The target is a putative endonuclease from Bacteroidota.

Target sequence: MFCVYVLYSFSAKRLYTGMTSDLITRFKFHNEKSTKGHTIRYRPWYCIHVEFFSTKSEALLREKELKSGKGRDWIKSNIIPQYL

Starting antibody Fv, numbered sequentially along each chain: VH: QVQLVQSGAEVKKPGSSVKVSCKASGGFFIGSTISWVRQAPGQGLEWMGGIDPELGTPNYAQKFQGRVTITADESTSTAYMELSSLRSEDTAVYYCARTEPPLSDIIFWGQGTLVTVSS VL: DIQMTQSPSSLSASVGDRVTITCRASQSNDYGLNWYQQKPGKAPKLLIYADDFLESGVPSRFSGSGSGTDFTLTISSLQPEDFATYYCQQDYNDILTFGQGTKVEIK

The two are predicted to dock like this:
């Protein structure tokens, strides 16, 4: 089971799109385990969107799409407003 | 206290391949990527590609697609970059580097590996 | 892949001068633009991340500004240790791209 996820920092207005087989561990890394002190400024990161796939290939394709300019525009237009 | 320690300098002939290693002391972090950046003498920085060690799927700059192979071994916390069909213009210092997600900035750099291609 | 163009390619300046380096990206992104300093024989060092945030331990005379596709690194009062080459960098669709560099030399 593979997960494509989108994080958002409301304070920094920054998106992060990633893929993982372990969303909980990856989310903790972004909010708690990162070694960079300045990343604390962007915390908390909120997981605003998640999609699940049975294969790694499908997840990789979707991650690439969401990281593209069109994908980012889609997130800003359709996902982020749900939380404002 | 993260260090990226690279293998030593190499001298290679045109047409051969080189494989540079990069050991992450303290191990790979889940969610991090290891990138490879080269710099020819007197020239700028050039990203070659990178890999997420958890996923094992590399991504390559278009210029190097087909000539570069990037891999990672989680058990030894070591990433590798292999560049094939070497030419004199591939003479450069090769750096490994780690991004600290969720940002794409590079704070951790290896010491660099000089690869000299001469006939 | 995006293109990153720095200006100027080199400059000469005196200690105490205000120095400005620009970077133009062919496309904008949301991850921001990063600035690096590199001295001969050394790996690059991060100065500015996410457009205008100062990396820990970097002197306050360095600042970043700009948004979208046009960005600027400013050194408000150049010091002897600031003579180096400076690079901008972005990540777009998992492709990292560096500017060609700006060499700052003492005059």
């Amino acid at each position: 089971m593979f997960c494509v996820y989108v994080l958002y920092s409301f304070s920094a207005k920054r998106l992060y799109t990633g893929m993982t087989s372990d969303l909980i561990t990856r989310f903790k890394f972004h909010n708690e385990k990162s070694t960079k002190g300045h990343t604390i400024r962007y915390r908390p990161w909120y997981c605003i969107h998640v999609e699940f796939f049975s294969t790694k290939s499908e997840a990789l394709l979707r991650e690439k799409e969401l990281k593209s300019g069109k994908g980012r525009d889609w997130i800003k237009s359709n996902i982020i407003p749900q939380y404002l | 206290q993260v260090q990226l320690v690279q293998s030593g300098a190499e001298v290679k002939k045109p047409g051969s391949s080189v494989k540079v290693s990069c050991k992450a002391s303290g191990g790979f972090f889940i969610g991090s990527t290891i990138s490879w950046v080269r710099q020819a003498p007197g020239q700028g920085l050039e990203w070659m590609g990178g890999i997420d060690p958890e996923l094992g799927t590399p991504n390559y700059a278009q210029k190097f697609q087909g000539r570069v192979t990037i891999t990672a071994d989680e058990s030894t916390s070591t990433a590798y970059m292999e560049l094939s069909s070497l030419r004199s213009e591939d003479t450069a210092v090769y750096y490994c580097a780690r991004t600290e997600p969720p940002l794409s900035d590079i704070i951790f750099w290896g010491q660099g590996t000089l690869v000299t291609v001469s006939s | 892949d995006i293109q990153m163009t720095q200006s100027p390619s080199s400059l000469s300046a005196s200690v105490g001068d205000r120095v400005t380096i620009t970077c133009r990206a062919s496309q904008s992104n949301d991850y921001g633009l990063n600035w690096y300093q590199q001295k001969p024989g050394k790996a690059p060092k991060l100065l500015i991340y996410a457009d205008d945030f100062l990396e820990s331990g970097v002197p306050s005379r360095f600042s970043g500004s700009g948004s979208g596709t046009d960005f600027t690194l400013t050194i408000s009062s150049l010091q002897p240790e600031d003579f180096a080459t400076y690079y901008c960098q972005q990540d777009y669709n998992d492709i990292l791209t560096f500017g060609q560099g700006t060499k700052v030399e003492i005059k």

Every structure and outcome here is a computed prediction, and none rests on a binding measurement.

## Round 1

What does heavy D52->R / heavy T57->I / light G32->P do to the starting design?

Predicted binding is stronger. In CDR-H2, heavy 52 trades a salt bridge with the target's R26 for one with E63, despite nearing the positive K67. Heavy I57 gives up threonine's hydrogen bond to the target's K56 but packs against M19, K56 and L60, a greasy patch suited to isoleucine. Light P32, in CDR-L1, only grazes the target's R14. The changes share the credit, and this design becomes the template for further changes.

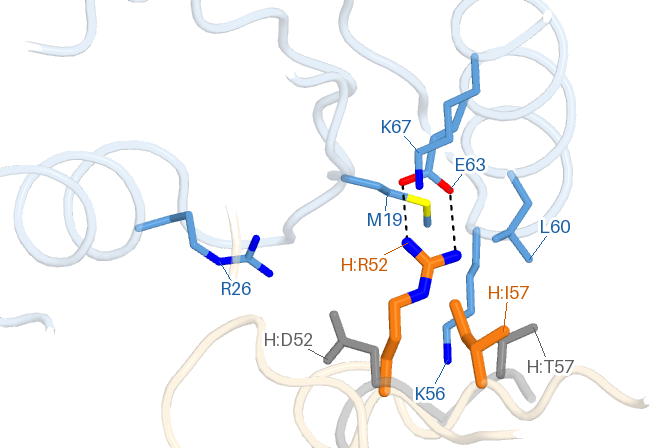
Heavy T57->I / heavy D52->R, old side chains gray and new ones orange, with the target's M19, R26, K56, L60, E63 and K67 in blue. Dashes in these pictures mark polar contacts in a single prediction; only those that persist from model to model count as bonds in the text.

## Round 2

How does heavy T99->V / light D30->Y / light P32->A fare?

The predicted effect is strongly negative, and no reliable pose emerges. Heavy T99, in CDR-H3, had no steady contact and light P32 very little. Light D30, however, formed salt bridges with the target's R72 and K76, which neutral tyrosine cannot do, making it the likeliest culprit. The template stays.

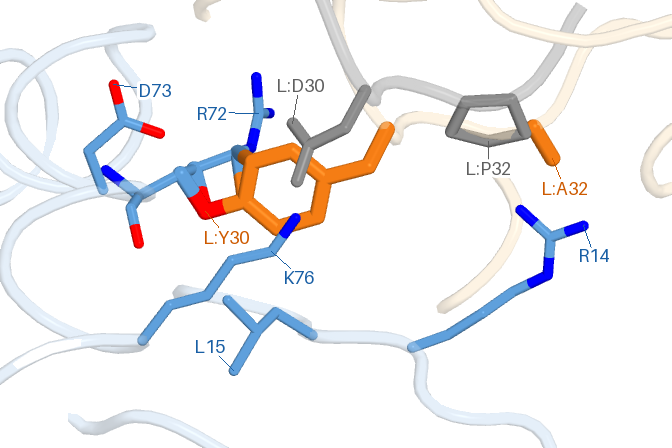
Light D30->Y / light P32->A with the target's R14, R72 and K76.

## Round 3

What follows from light Y31->F / light P32->L / light D94->T?

Predicted binding is much weaker, with the placement uncertain. Phenylalanine lacks the hydroxyl that light Y31 could offer for its hydrogen bond to the target's K67 backbone, and threonine cannot keep the salt bridge from light D94, in CDR-L3, to that same lysine. Either loss, or leucine's bulk, could matter. None is kept.

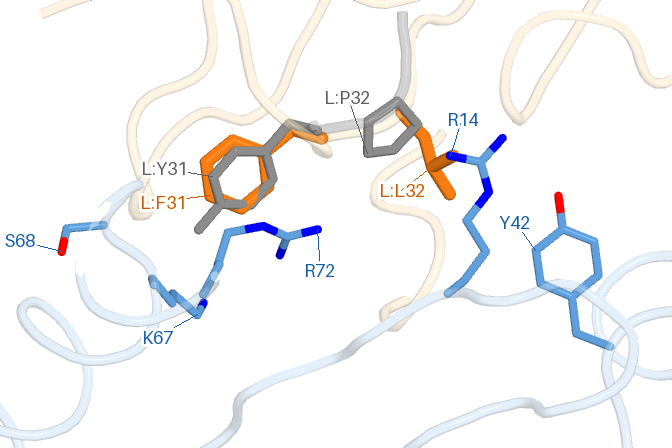
Light Y31->F / light P32->L with the target's R14, K67 and R72.

## Round 4

What happens with light N93->D alone?

It is predicted to impair binding and is dropped. In CDR-L3, asparagine hydrogen-bonded to the target's K64 backbone and rested against K67. Aspartate only brushes these lysines and forms no salt bridge, so the looser fit on K67 may be the cost.

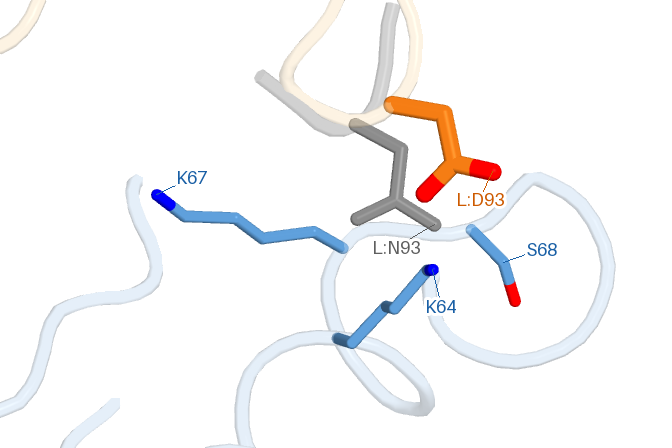
Light N93->D with the target's K64, K67 and S68.

## Round 5

How does light F53->R / light E55->Y, in CDR-L2, compare?

The predicted effect is positive, and both changes join the template. Light R53 lies against the target's Y42 as phenylalanine did, and its polar tip adds a hydrogen bond, a plausible source of the gain. Light 55 scarcely reaches the target's H38 before or after, while light Y49 gains contact with R41.

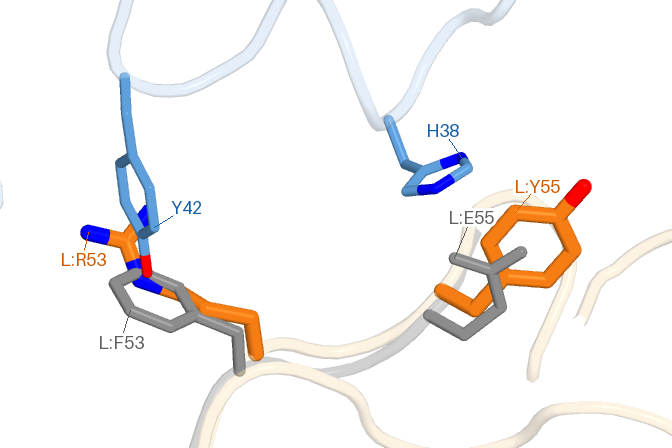
Light F53->R / light E55->Y with the target's H38 and Y42.

## Round 6

What comes of heavy L103->Y / light Y49->F / light N93->S?

Predicted binding is about the same, so the template stands. In CDR-H3, heavy 103 extends its packing from the target's Y42 to H38 and W45, hydrogen-bonding to the latter. Meanwhile light 49, in the framework, loses its hydrogen bond to the target's R41, and light 93 loses its own to K64, though both keep their packing. Gains and losses may cancel.

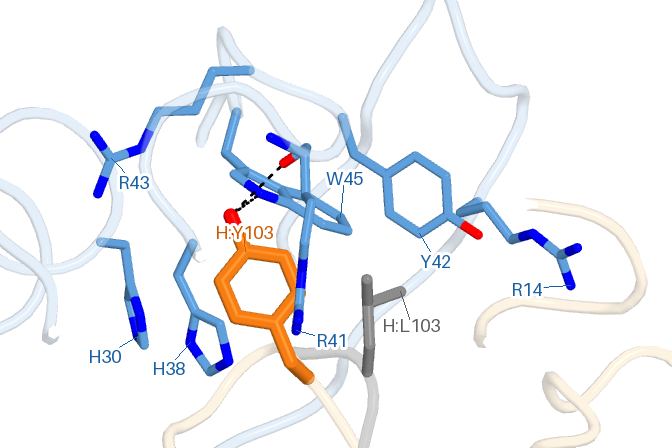
Heavy L103->Y with the target's H38, Y42 and W45.

## Round 7

What is the effect of heavy E100->D / heavy S104->T / heavy F108->Y / light N93->S?

The set is predicted to improve binding and is carried forward. None of the new CDR-H3 residues makes steady contact, and heavy 108 leaves the target's K36. Light S93 stays against the target's K67 without the K64 hydrogen bond, suggesting that bond is dispensable. The benefit may be indirect: in CDR-H1, heavy F28 now meets the target's F29, and the heavy G31 backbone bonds to R26.

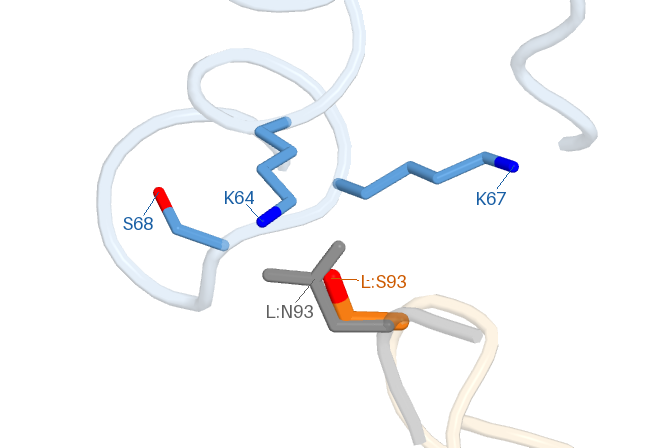
Light N93->S with the target's K64, K67 and S68.

## Round 8

What does heavy P102->I do in CDR-H3?

Predicted binding is far weaker, and proline stays. Its ring nestled among the target's L7, Y16, H30 and W45. Isoleucine keeps the aromatic partners but loses L7, and the CDR-H1 contacts rearrange. This pocket probably needs proline's compact shape and fixed backbone as well as its hydrophobicity.

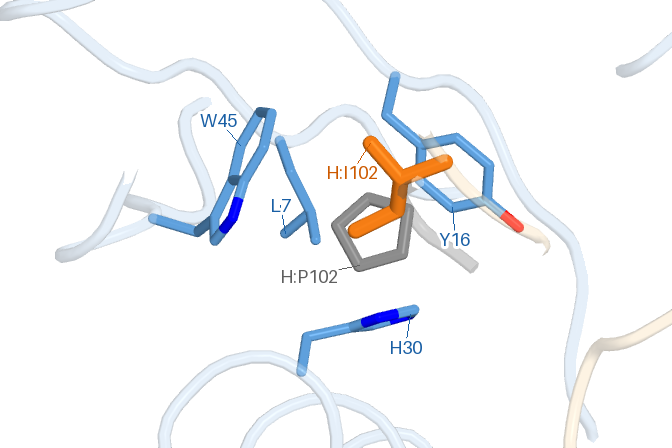
Heavy P102->I with the target's L7, Y16, H30 and W45.

## Round 9

How does heavy E54->T / heavy P102->R / heavy D105->W / light D30->Q turn out?

The predicted effect is sharply negative, leaving no dependable pose, and all are discarded. Heavy E54, in CDR-H2, had hydrogen bonds to the target's T20 and S21 and a salt bridge with R26. Its charge disappears, as does that of light D30, while arginine replaces the pocket proline. Heavy D105 had no steady contact. The blame cannot be divided.

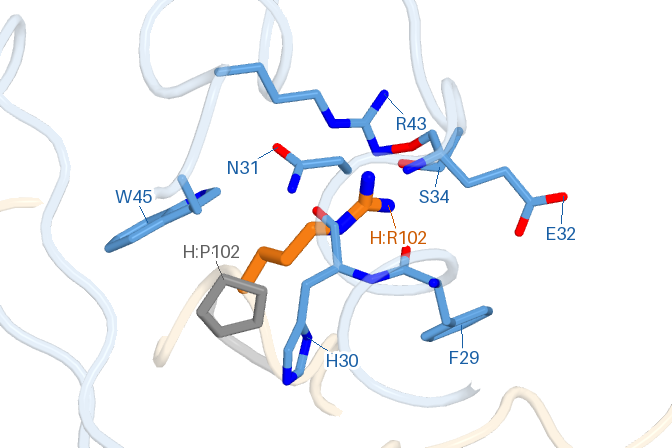
Heavy P102->R, with the variant laid onto the earlier design's pose, near the target's F29, H30, E32 and W45.

## Round 10

Where does heavy P101->W / light D30->W / light R53->S lead?

These changes are predicted to impair binding severely, and the complex cannot be modelled with confidence. Heavy P101 sat against the target's Y16 with a backbone hydrogen bond to H30, where tryptophan may be too large. Light 30 again loses its charge, and serine is probably too short for light R53's contacts with the target's A12 and Y42. The template is unchanged.

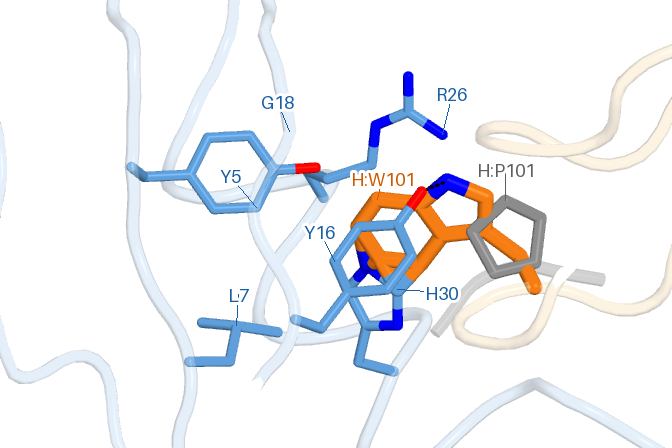
Heavy P101->W with the target's L7, Y16, R26 and H30.

## Round 11

What results from heavy L55->Y / heavy I107->L?

Predicted binding is weaker, and neither is kept. In CDR-H2, leucine lay against the target's M19 and T20. Tyrosine leaves T20, reaches L60 and hydrogen-bonds to E63 and the M19 backbone, while heavy L107, in CDR-H3, picks up H38. Yet heavy E54 loses its bond to the target's S21 backbone, and heavy G31 its bond to R26. The larger ring may unsettle its neighbors.

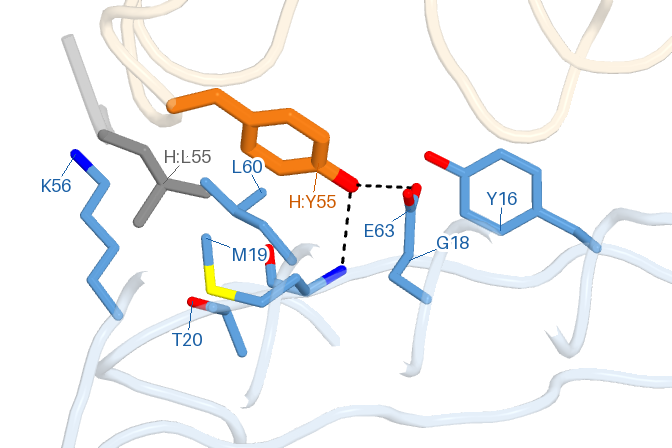
Heavy L55->Y with the target's M19, T20, L60 and E63.

## Round 12

What does heavy P53->V, in CDR-H2, bring?

The predicted effect is positive, and valine enters the template. Neither residue has steady contact with the target. Light R53 gains a hydrogen bond to the target's S11 backbone, but the contacts do not explain how a change in the other chain helps.

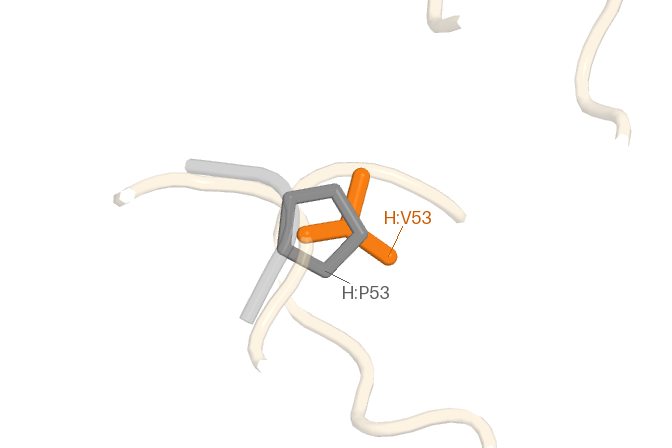
Heavy P53->V, with no target residue close enough to draw.

## Round 13

How does heavy I57->T / heavy L103->Y / light Y31->E / light P32->E perform?

Predicted binding is much weaker, so the set is dropped. Light E31 and light E32 do form salt bridges, with the target's R72 and R41 respectively, and heavy T57 keeps isoleucine's partners. But light 31 loses its packing on the target's R72 and its bond to the K67 backbone. Heavy 103 leaves the target's Y42 while bonding to R41 and W45, and heavy P102 loses L7. The new charge pairs apparently cannot make up for the lost fit.

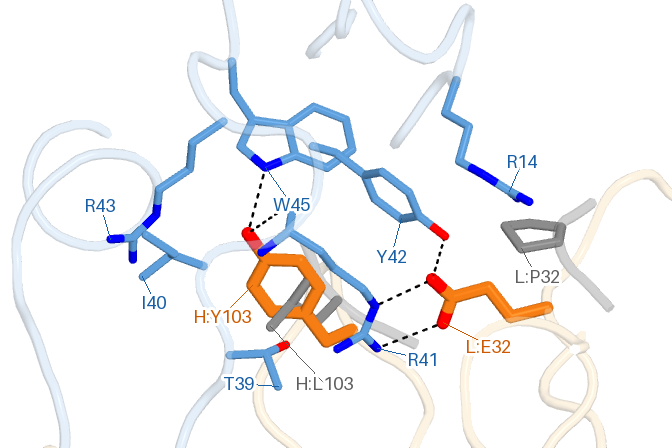
Heavy L103->Y / light P32->E with the target's R41, Y42 and W45.

## Round 14

What does heavy P102->R do by itself?

It is predicted to impair binding greatly and is not kept. Arginine abandons the pocket for the target's F29 and E32, the pose shifts, and heavy P101 and heavy L103 lose their packing on Y16, R41 and Y42. A long, charged side chain seems to fit this site poorly, and could alone account for round 9.

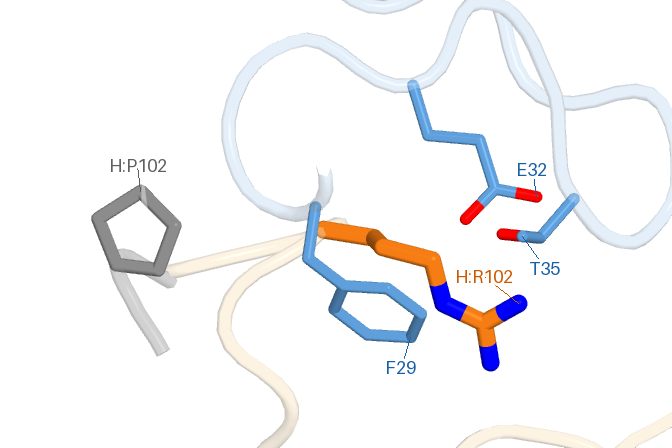
Heavy P102->R, with the old binder laid onto the new pose, near the target's F29, E32 and T35.

## Round 15

What is the outcome of heavy L55->Y / light D94->N?

The predicted effect is strongly negative, and the template holds. Heavy Y55 bonds to the target's M19 and T20 backbone but loses leucine's backbone bond to K56, and heavy E54 again loses its bond to the S21 backbone. Light N94 still touches the target's K67 without the salt bridge. That lost charge may explain the steeper fall than in round 11, though it is never tested alone.

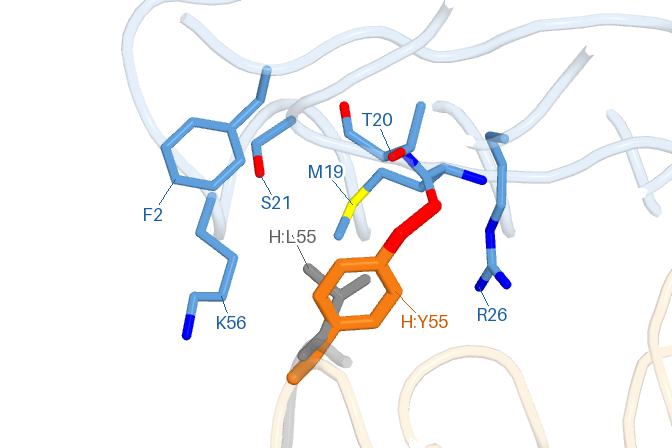
Heavy L55->Y with the target's M19, T20, S21 and K56.

## What the predictions favor

The best design combines the changes of rounds 1, 5, 7 and 12. Its predicted binding is far stronger than the starting design's, with moderate confidence in the modelled interface.

Final sequence: VH: QVQLVQSGAEVKKPGSSVKVSCKASGGFFIGSTISWVRQAPGQGLEWMGGIRVELGIPNYAQKFQGRVTITADESTSTAYMELSSLRSEDTAVYYCARTDPPLTDIIYWGQGTLVTVSS VL: DIQMTQSPSSLSASVGDRVTITCRASQSNDYPLNWYQQKPGKAPKLLIYADDRLYSGVPSRFSGSGSGTDFTLTISSLQPEDFATYYCQQDYSDILTFGQGTKVEIK

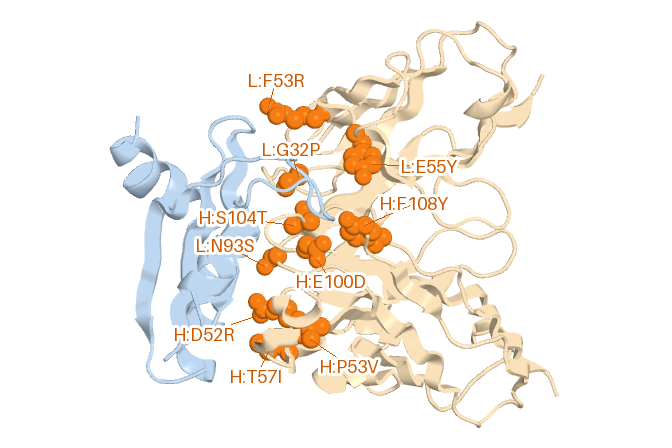
The final complex, target pale blue and binder pale orange, with side chains that differ from the start as orange spheres.

The predictions most clearly favor proline at heavy 102, in the target's pocket of L7, Y16, H30 and W45, flanked by heavy P101 on Y16 and heavy L103 on R41 and Y42.

They also favor matched charges, although this evidence comes from combined changes. Acidic residues belong at light 30 for the target's R72 and K76, light 94 for K67, and heavy 54 for R26, while arginine at heavy 52 answers E63. Light D51, never varied, pairs with the target's R14.

Medium-sized hydrophobic residues at heavy 55 and 57 suit the target's M19, K56 and L60. Tyrosine at light 31 offers both packing and a hydrogen bond, and arginine at light 53 reaches the target's S11 and A12.

The changes to avoid are isoleucine or arginine at heavy 102, aspartate at light 93 and, less certainly, tyrosine at heavy 55 or removal of the paired acids. Extra contacts alone do not ensure stronger predicted binding, especially when established ones are lost.